# Substitutions in a minibinder against Cas2

The surface covered by this binder ran from a target helix bearing a glutamine and two tyrosines, across neighbouring strands, to an extended C-terminal tail. The target was the CRISPR-associated endoribonuclease Cas2 from Methanohalophilus sp. RSK, and the binder was an 85-residue minibinder. All structures and binding changes described here were computed, and none was confirmed by measurement.

Target sequence: MPSKYIVVAYDIENDRTRLQIADILQYYGLMRIQYSVFAGEVPSNKINELSSLLFGNSLAESDTITIFPLCKECQDKVITSEPLPQEIKHLSL

Starting binder: PSPALVARLRRVFRAEAERLARELGFTVQPNLGMWDEDRIQAEAQIRDPRGLSGNYLIRAPPSDENARRAARAMFEEFQREVRAA

In silico complex, binder last:
Amino acid sequence: MPSKYIVVAYDIENDRTRLQIADILQYYGLMRIQYSVFAGEVPSNKINELSSLLFGNSLAESDTITIFPLCKECQDKVITSEPLPQEIKHLSL
Amino acid sequence: PSPALVARLRRVFRAEAERLARELGFTVQPNLGMWDEDRIQAEAQIRDPRGLSGNYLIRAPPSDENARRAARAMFEEFQREVRAA
């Protein structure tokens, strides 16, 4: 199953809209890594759906949302004070 | 699974994961989302006091039992990794 690792960062003025964006990102399986930054793997065929939901909401003109796709090589080069959610071990029940 | 069901199962998963973390002396950052029509995806970062960490993922049919089982399986695996370190 092909997937992409993405980082989503946003700056949203309205509190209700900001919570809604976080809910969407959690629903698609992303982990919060900073107050307004989420990261994780999403199925490649769900990326367009995710972006449509994020950008299709009632965003103010000053609001921003950015999706950064990261290849595996780039993931290994991220410089951070806390480990990213990567090197994920897939378990079975 | 529906957003409402996924949100409820996320709470179930988080509660079990946080309980296990407290009992075992670890910290955890959990999430649970949808993977496809038939499965949820549970994920957690687990960390011990020395700073060793693990990231785990389980995909399973949506149910309270599977959400709790996912948390338990992740902590069992992390404990094994901590002992091996």

Each variant was made from, and compared with, the best design so far.

## Ile58Val

Ile58, in the binder's third strand, lay against target Leu91 and Leu93. With Ile58Val, predicted binding was essentially unchanged, and isoleucine stayed. Valine reached both leucines, suggesting that the extra methyl group was dispensable.

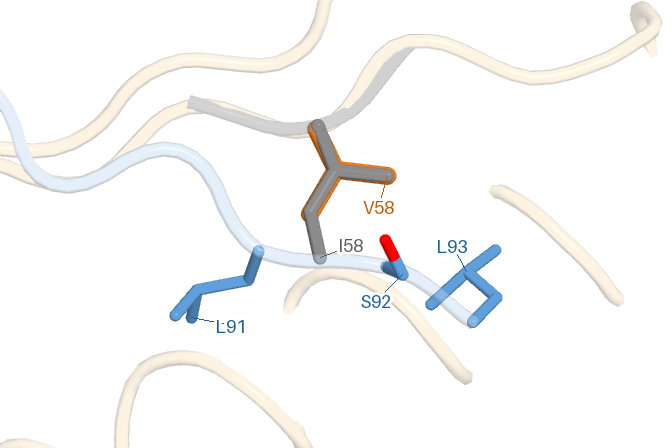
Ile58Val beside target Leu91, Ser92 and Leu93, with the old side chain gray, the new one orange and target residues blue. These views use one predicted model apiece and draw its polar contacts as dashes; some don't hold up in repeat predictions, and the text doesn't count them.

## Arg10Lys and Arg47Gln

Arg10 in the binder's first helix rested on target Gln26, while Arg47 in its second strand formed a salt bridge with target Glu82. The computed effect of the pair was reduced engagement, and it was dropped. Lys10 hydrogen-bonded to Gln26, and Gln47 made no lasting contact. This variant alone could not assign the loss to either.

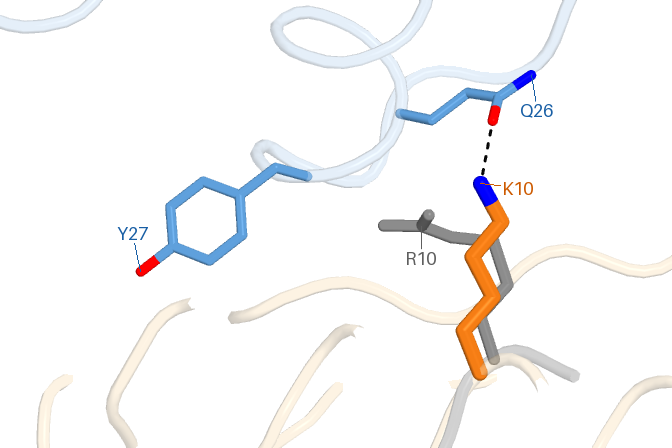
Arg10Lys with target Gln26 and Tyr27.

## Val6Phe

Val6, in the binder's first helix, touched target Tyr27. Val6Phe lowered predicted affinity and was not kept. Phenylalanine still met Tyr27, but binder Pro1 and Pro3 lost hold of it, so the larger ring may have displaced the start of the helix.

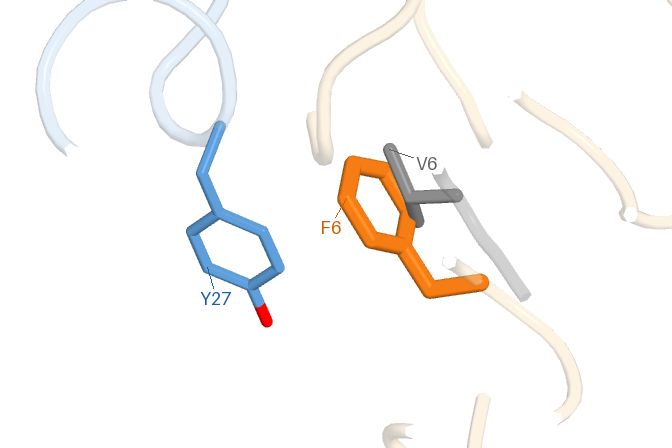
Val6Phe with target Tyr27.

## Arg59Glu

Arg59, in the binder's third strand, only grazed target His90. With Arg59Glu, the modelled binder held the target far less firmly, so arginine stayed. Glutamate found no stable partner, and the binder's N-terminal contacts with target Tyr27 disappeared. Charge repulsion was a plausible cause, since Arg59 had paired with target Glu41 in an earlier variant.

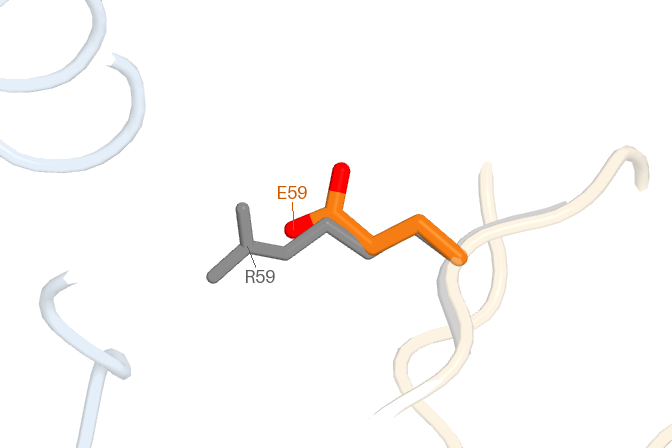
Arg59Glu, with the old binder laid onto the new pose and no target residue near enough to draw.

## Pro1Asn and Ser53Asp

The backbone of binder Pro1 hydrogen-bonded to target Tyr27, while third-strand Ser53 had no regular partner. The variant was predicted to be about indistinguishable from the best design so far and was set aside. Asn1 kept the bond, which apparently did not require proline, and Asp53 merely brushed target Pro83.

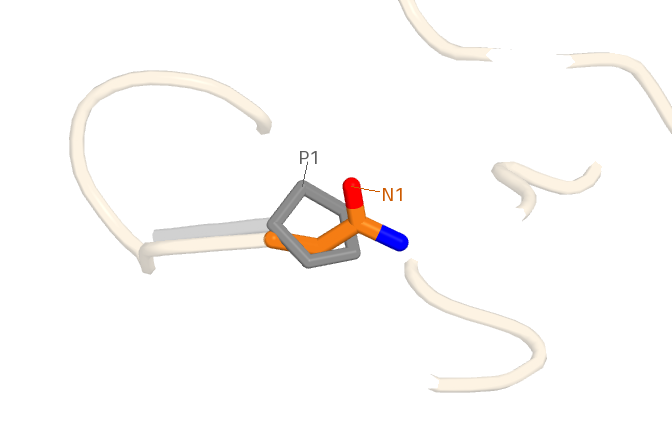
Pro1Asn, with no target residue near enough to draw.

## Trp35Phe and Asn66Lys

Trp35 in the binder's first strand sat on target Pro43, and Asn66 in its second helix touched target Leu93. The pair was computed to be neutral for binding and was not adopted. Both replacements kept those contacts, probably explaining the tolerance.

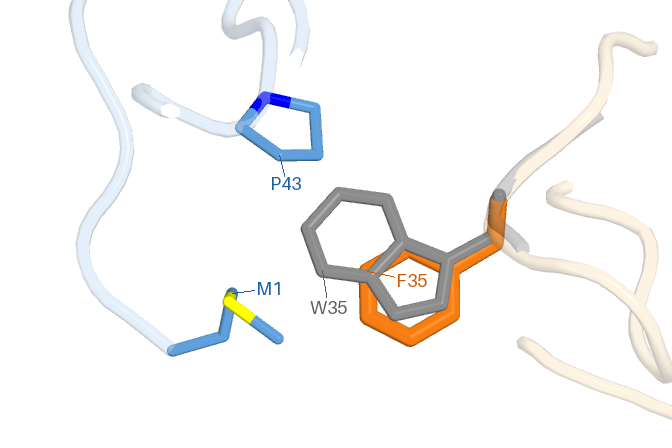
Trp35Phe with target Met1 and Pro43.

## Arg10Lys

Binder Arg10, which lay against target Gln26, was now changed alone. With Arg10Lys, binding was predicted to weaken, and arginine was retained. Lysine again hydrogen-bonded to Gln26, while binder Asn55 again lost its bond to the backbone of target Gln86. Arginine's broad guanidinium group may cover Gln26 better, and this substitution could account for the earlier loss alongside Arg47Gln.

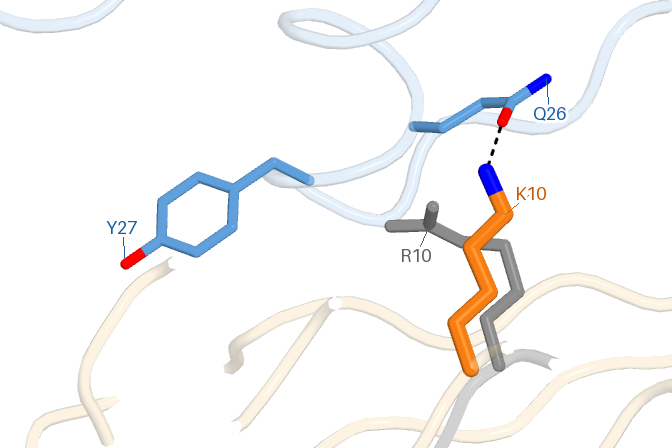
Arg10Lys beside target Gln26 and Tyr27.

## Gly33Leu and Leu57Ser

Gly33, in the binder's first strand, skimmed target Gln26, Tyr27 and Gly29. Leu57, in its third, touched target Ile88 and His90 and paired its backbone with Lys89 and Leu91. Predicted engagement fell sharply, and the variant was discarded. No reliable pose emerged, so contacts could not explain the result. Crowding at the former glycine or a destabilised third strand were both possible.

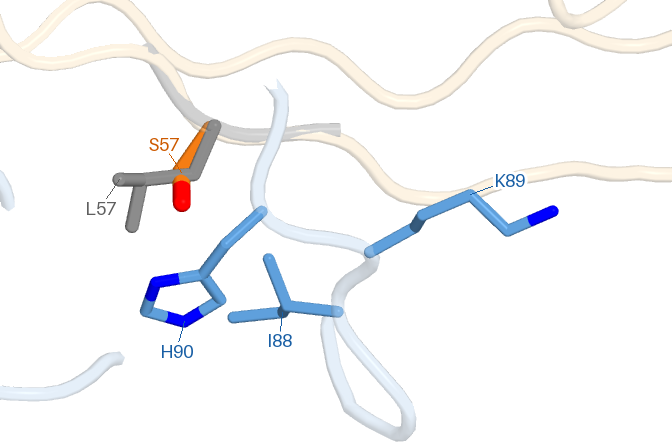
Leu57Ser, with the variant laid onto the earlier design's pose beside target Ile88, Lys89 and His90.

## Glu43Val

Glu43, in the binder's second strand, lay against target Met31. Glu43Val raised predicted affinity and was carried forward. Valine kept that contact, binder Trp35 gained target Ser3 and Val42, and binder Arg10 bonded to the backbone of target Gln26. A nonpolar, strand-favouring side chain probably suited the methionine better than a carboxylate, which is costly to remove from water.

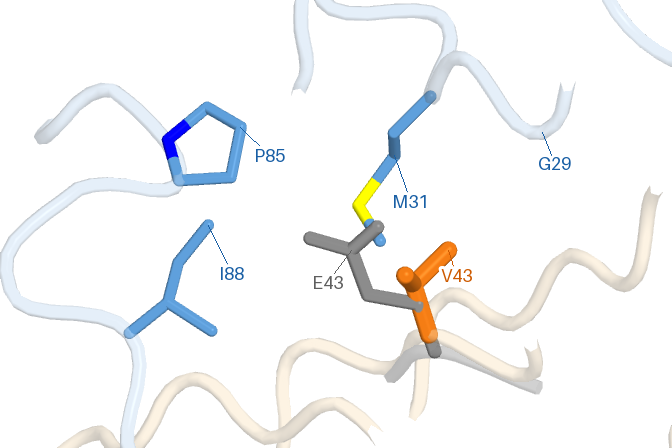
Glu43Val with target Gly29, Met31, Pro85 and Ile88.

## Asn31Gly and Asn55Ser

The binder's first-strand Asn31 hydrogen-bonded to the target backbone at Gln26 and Leu30. Its third-strand Asn55 did so at Gln86 and also touched target Pro85 and Ile88. With both replaced, the modelled hold was much weaker, and the asparagines stayed. Gly31 made no lasting contact, while Ser55 kept the packing but lost the Gln86 bond. The missing hydrogen bonds probably mattered, though neither substitution was isolated.

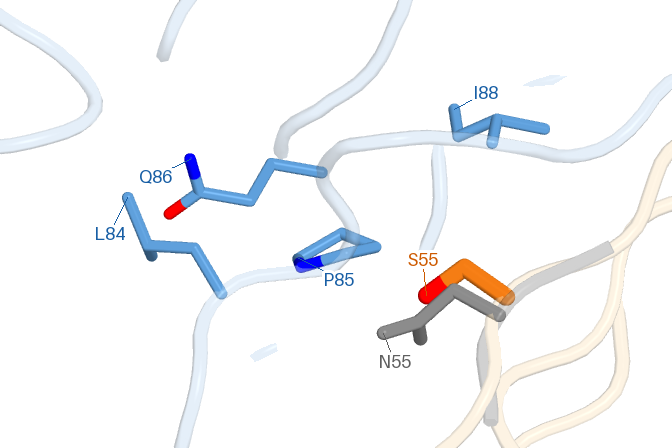
Asn55Ser with target Leu84, Pro85, Gln86 and Ile88.

## Met34Tyr and Ile58Lys

Met34, in the binder's first strand, nestled against target Tyr27, Tyr28 and Lys46, while binder Ile58 covered target Leu91 and Leu93. The variant was predicted to be far looser and was rejected. Tyr34 gained a hydrogen bond to Lys46 but lost Tyr28, and Lys58 exchanged Leu91 for target Ile88. Either a bulky ring at the helix or a charge among the leucines could have been responsible.

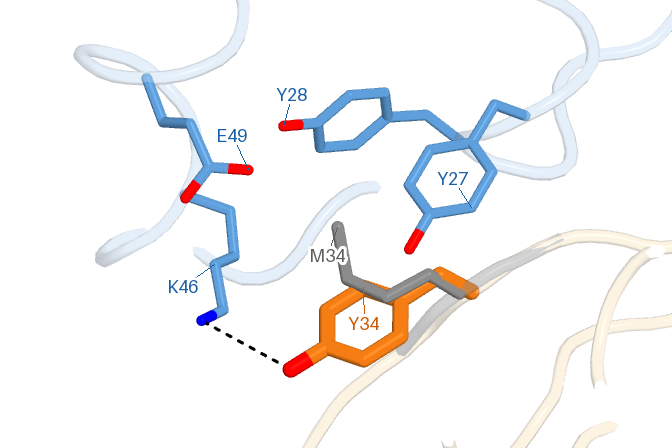
Met34Tyr with target Tyr27, Tyr28, Lys46 and Glu49.

## Leu57Ala

The side chain of binder Leu57 touched Ile88 and His90 in the target's tail. Leu57Ala was a computed gain for binding and joined Glu43Val. Alanine gave up those contacts but kept the backbone bonds to target Lys89 and Leu91. Binder Arg59 now bonded to His90, and binder Trp35 reached target Glu41. Less bulk may have let the tail settle more comfortably.

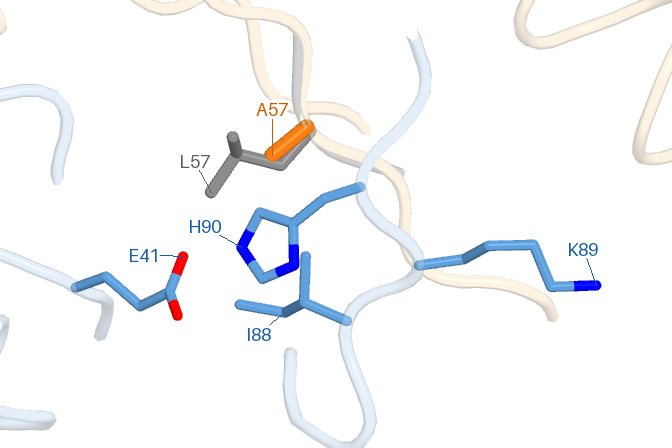
Leu57Ala with target Glu41, Ile88, Lys89 and His90.

## Ala44Gly

Ala44, in the binder's second strand, made only glancing contact with target Met31. With Ala44Gly, binding was expected to remain about the same, and alanine stayed. Glycine was equally peripheral, suggesting that the methyl group added little.

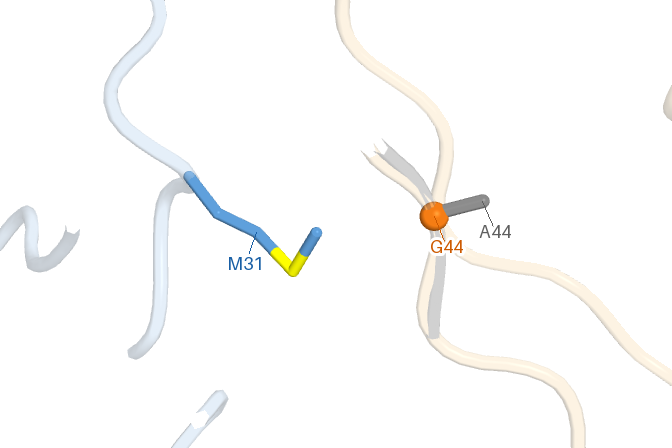
Ala44Gly with target Met31.

## Arg47Asn

Binder Arg47 formed a salt bridge with target Glu82. Predicted engagement with Arg47Asn was comparable to the best design so far, which was retained. The bridge vanished, as did the contacts of binder Gln29 with target Met31 and Arg32. Water may have competed for the charges enough to make this bridge worth little.

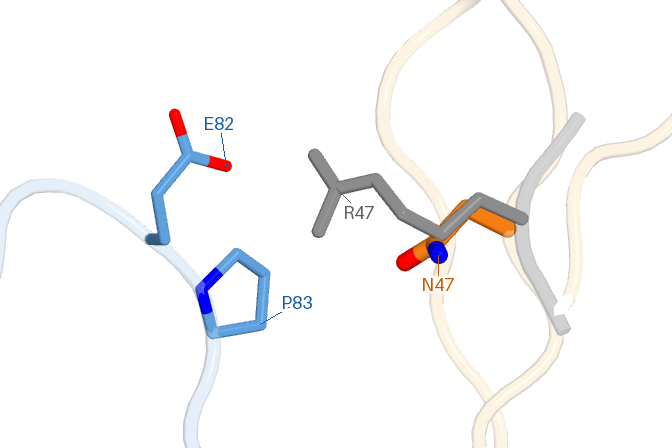
Arg47Asn with target Glu82 and Pro83.

## Pro30Ala and Gln41His

Pro30 in the binder's first strand had no consistent target contact, and Gln41 in its second scarcely reached target Glu41. Together the substitutions raised predicted affinity, and both were carried forward. His41 rested on Glu41, Ala30 brushed target Met31, and binder Arg14 and Asn31 added contacts with target Gln26. Histidine packing or a more regular strand without proline could have helped, but their contributions were not separated.

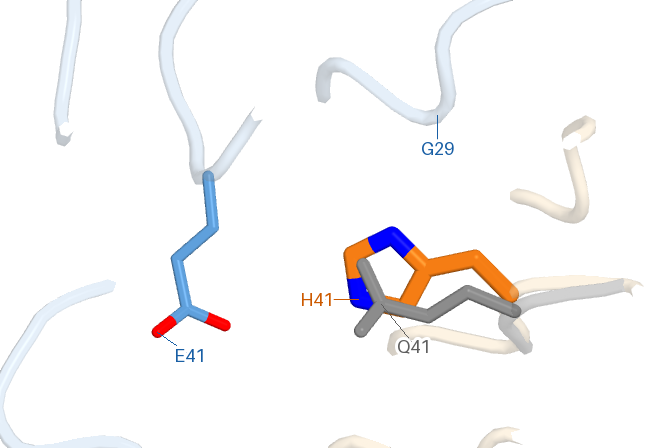
Gln41His with target Gly29 and Glu41.

## Tyr56Ala

Tyr56, in the binder's third strand, lay across target Lys89 and Leu91. With Tyr56Ala, the modelled binder held the target about as firmly, and tyrosine stayed. Alanine hardly reached either residue. The ring may have been redundant because binder Glu77 also covered both.

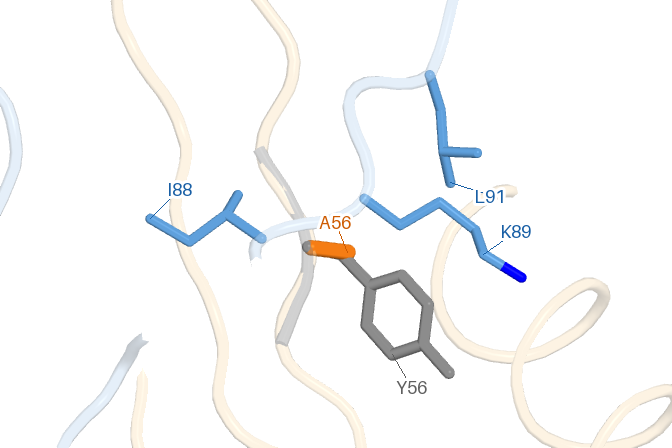
Tyr56Ala with target Ile88, Lys89 and Leu91.

## Arg10His and Met34Tyr

Binder Arg10 touched target Gln26 and bonded to its backbone, while binder Met34 met target Tyr27 and Tyr28. The pair was predicted to bind much more loosely and was dropped. His10 only grazed Gln26, and Tyr34 again lost Tyr28. Both changes plausibly weakened the grip on the target helix, in unknown proportions.

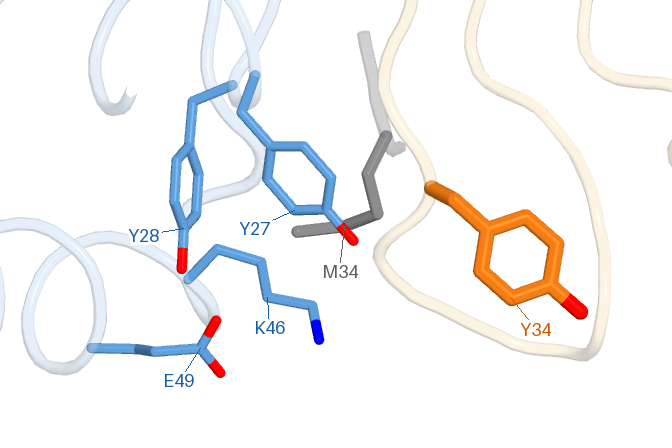
Met34Tyr beside target Tyr27, Tyr28, Lys46 and Glu49.

## Met34Leu and Asn55Ile

Binder Met34 spanned target Tyr27 and Tyr28, and binder Asn55 bonded to the backbone of target Gln86. The combination was a computed loss for binding and was not kept. Leu34 missed Tyr28, while Ile55 still touched target Pro85 and Ile88 but could not supply the side-chain hydrogen bond. Either missing interaction might explain the decline.

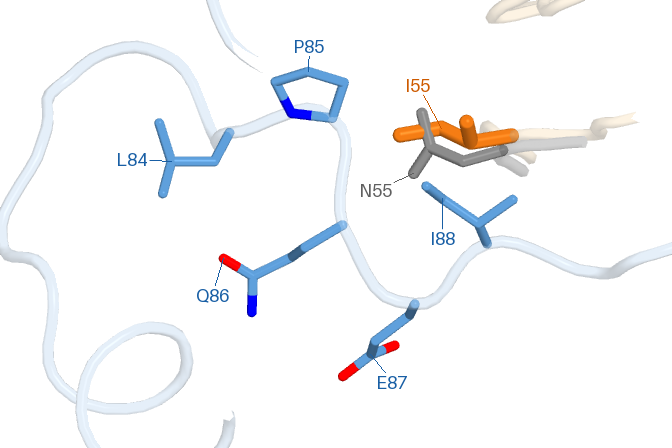
Asn55Ile with target Leu84, Pro85, Gln86, Glu87 and Ile88.

## Ala57Leu

Binder Ala57 held target Lys89 and Leu91 through backbone bonds alone. Restoring leucine greatly lowered predicted affinity, so alanine stayed. Leucine kept those bonds and regained target His90, but binder Arg10 lost target Gln26 and binder Pro3 lost target Tyr27. Bulk here may have shifted the binder away from the target helix.

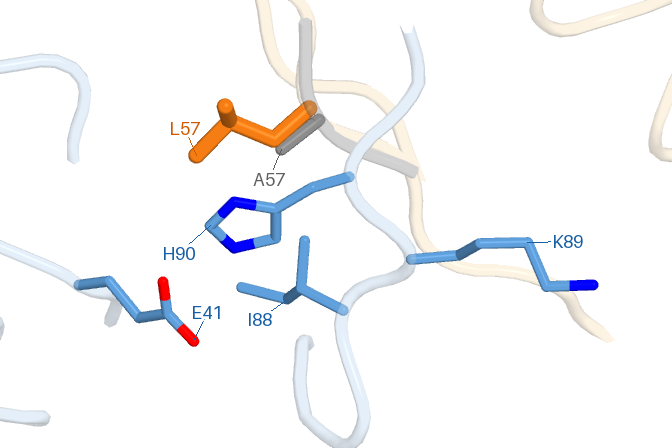
Ala57Leu with target Glu41, Ile88, Lys89 and His90.

## Pro30Ala, Gln41His, Glu43Val and Leu57Ala together

The best design overall carried these four substitutions. It was predicted to bind far better than the starting binder, and its interface was modelled with confidence.

Final binder: PSPALVARLRRVFRAEAERLARELGFTVQANLGMWDEDRIHAVAQIRDPRGLSGNYAIRAPPSDENARRAARAMFEEFQREVRAA

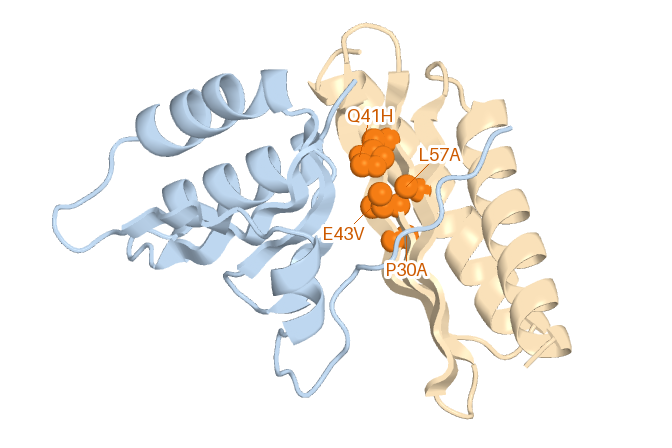
The whole final complex, with the target pale blue, the binder pale orange and the side chains that differ from the start as orange spheres.

## What this target wants from a binder

Along the target's tail, the predictions favoured backbone pairing of binder positions 55 and 57 with target Lys89 and Leu91. Alanine was preferred to leucine at 57 in both directions, although leucine touched more of the tail. Binder position 58 accepted isoleucine or valine, and arginine at 59 ended up bridging to target Glu41.

At the target's helix, the favoured binder residues were Arg10 against Gln26 and a compact Val6 against Tyr27. Over target Met31, nonpolar valine was preferred to glutamate at binder position 43. Evidence from paired substitutions, and so less certain, supported a flexible Met34 spanning both target tyrosines, Asn31 and Asn55 bonding to the target backbone, and Ala30 together with His41.

The predictions argued against binder leucine at 57, glutamate at 59, phenylalanine at 6 and lysine at 10. They were largely indifferent to losing the binder's Arg47 salt bridge or Tyr56 ring, so a visible contact was not always a needed one.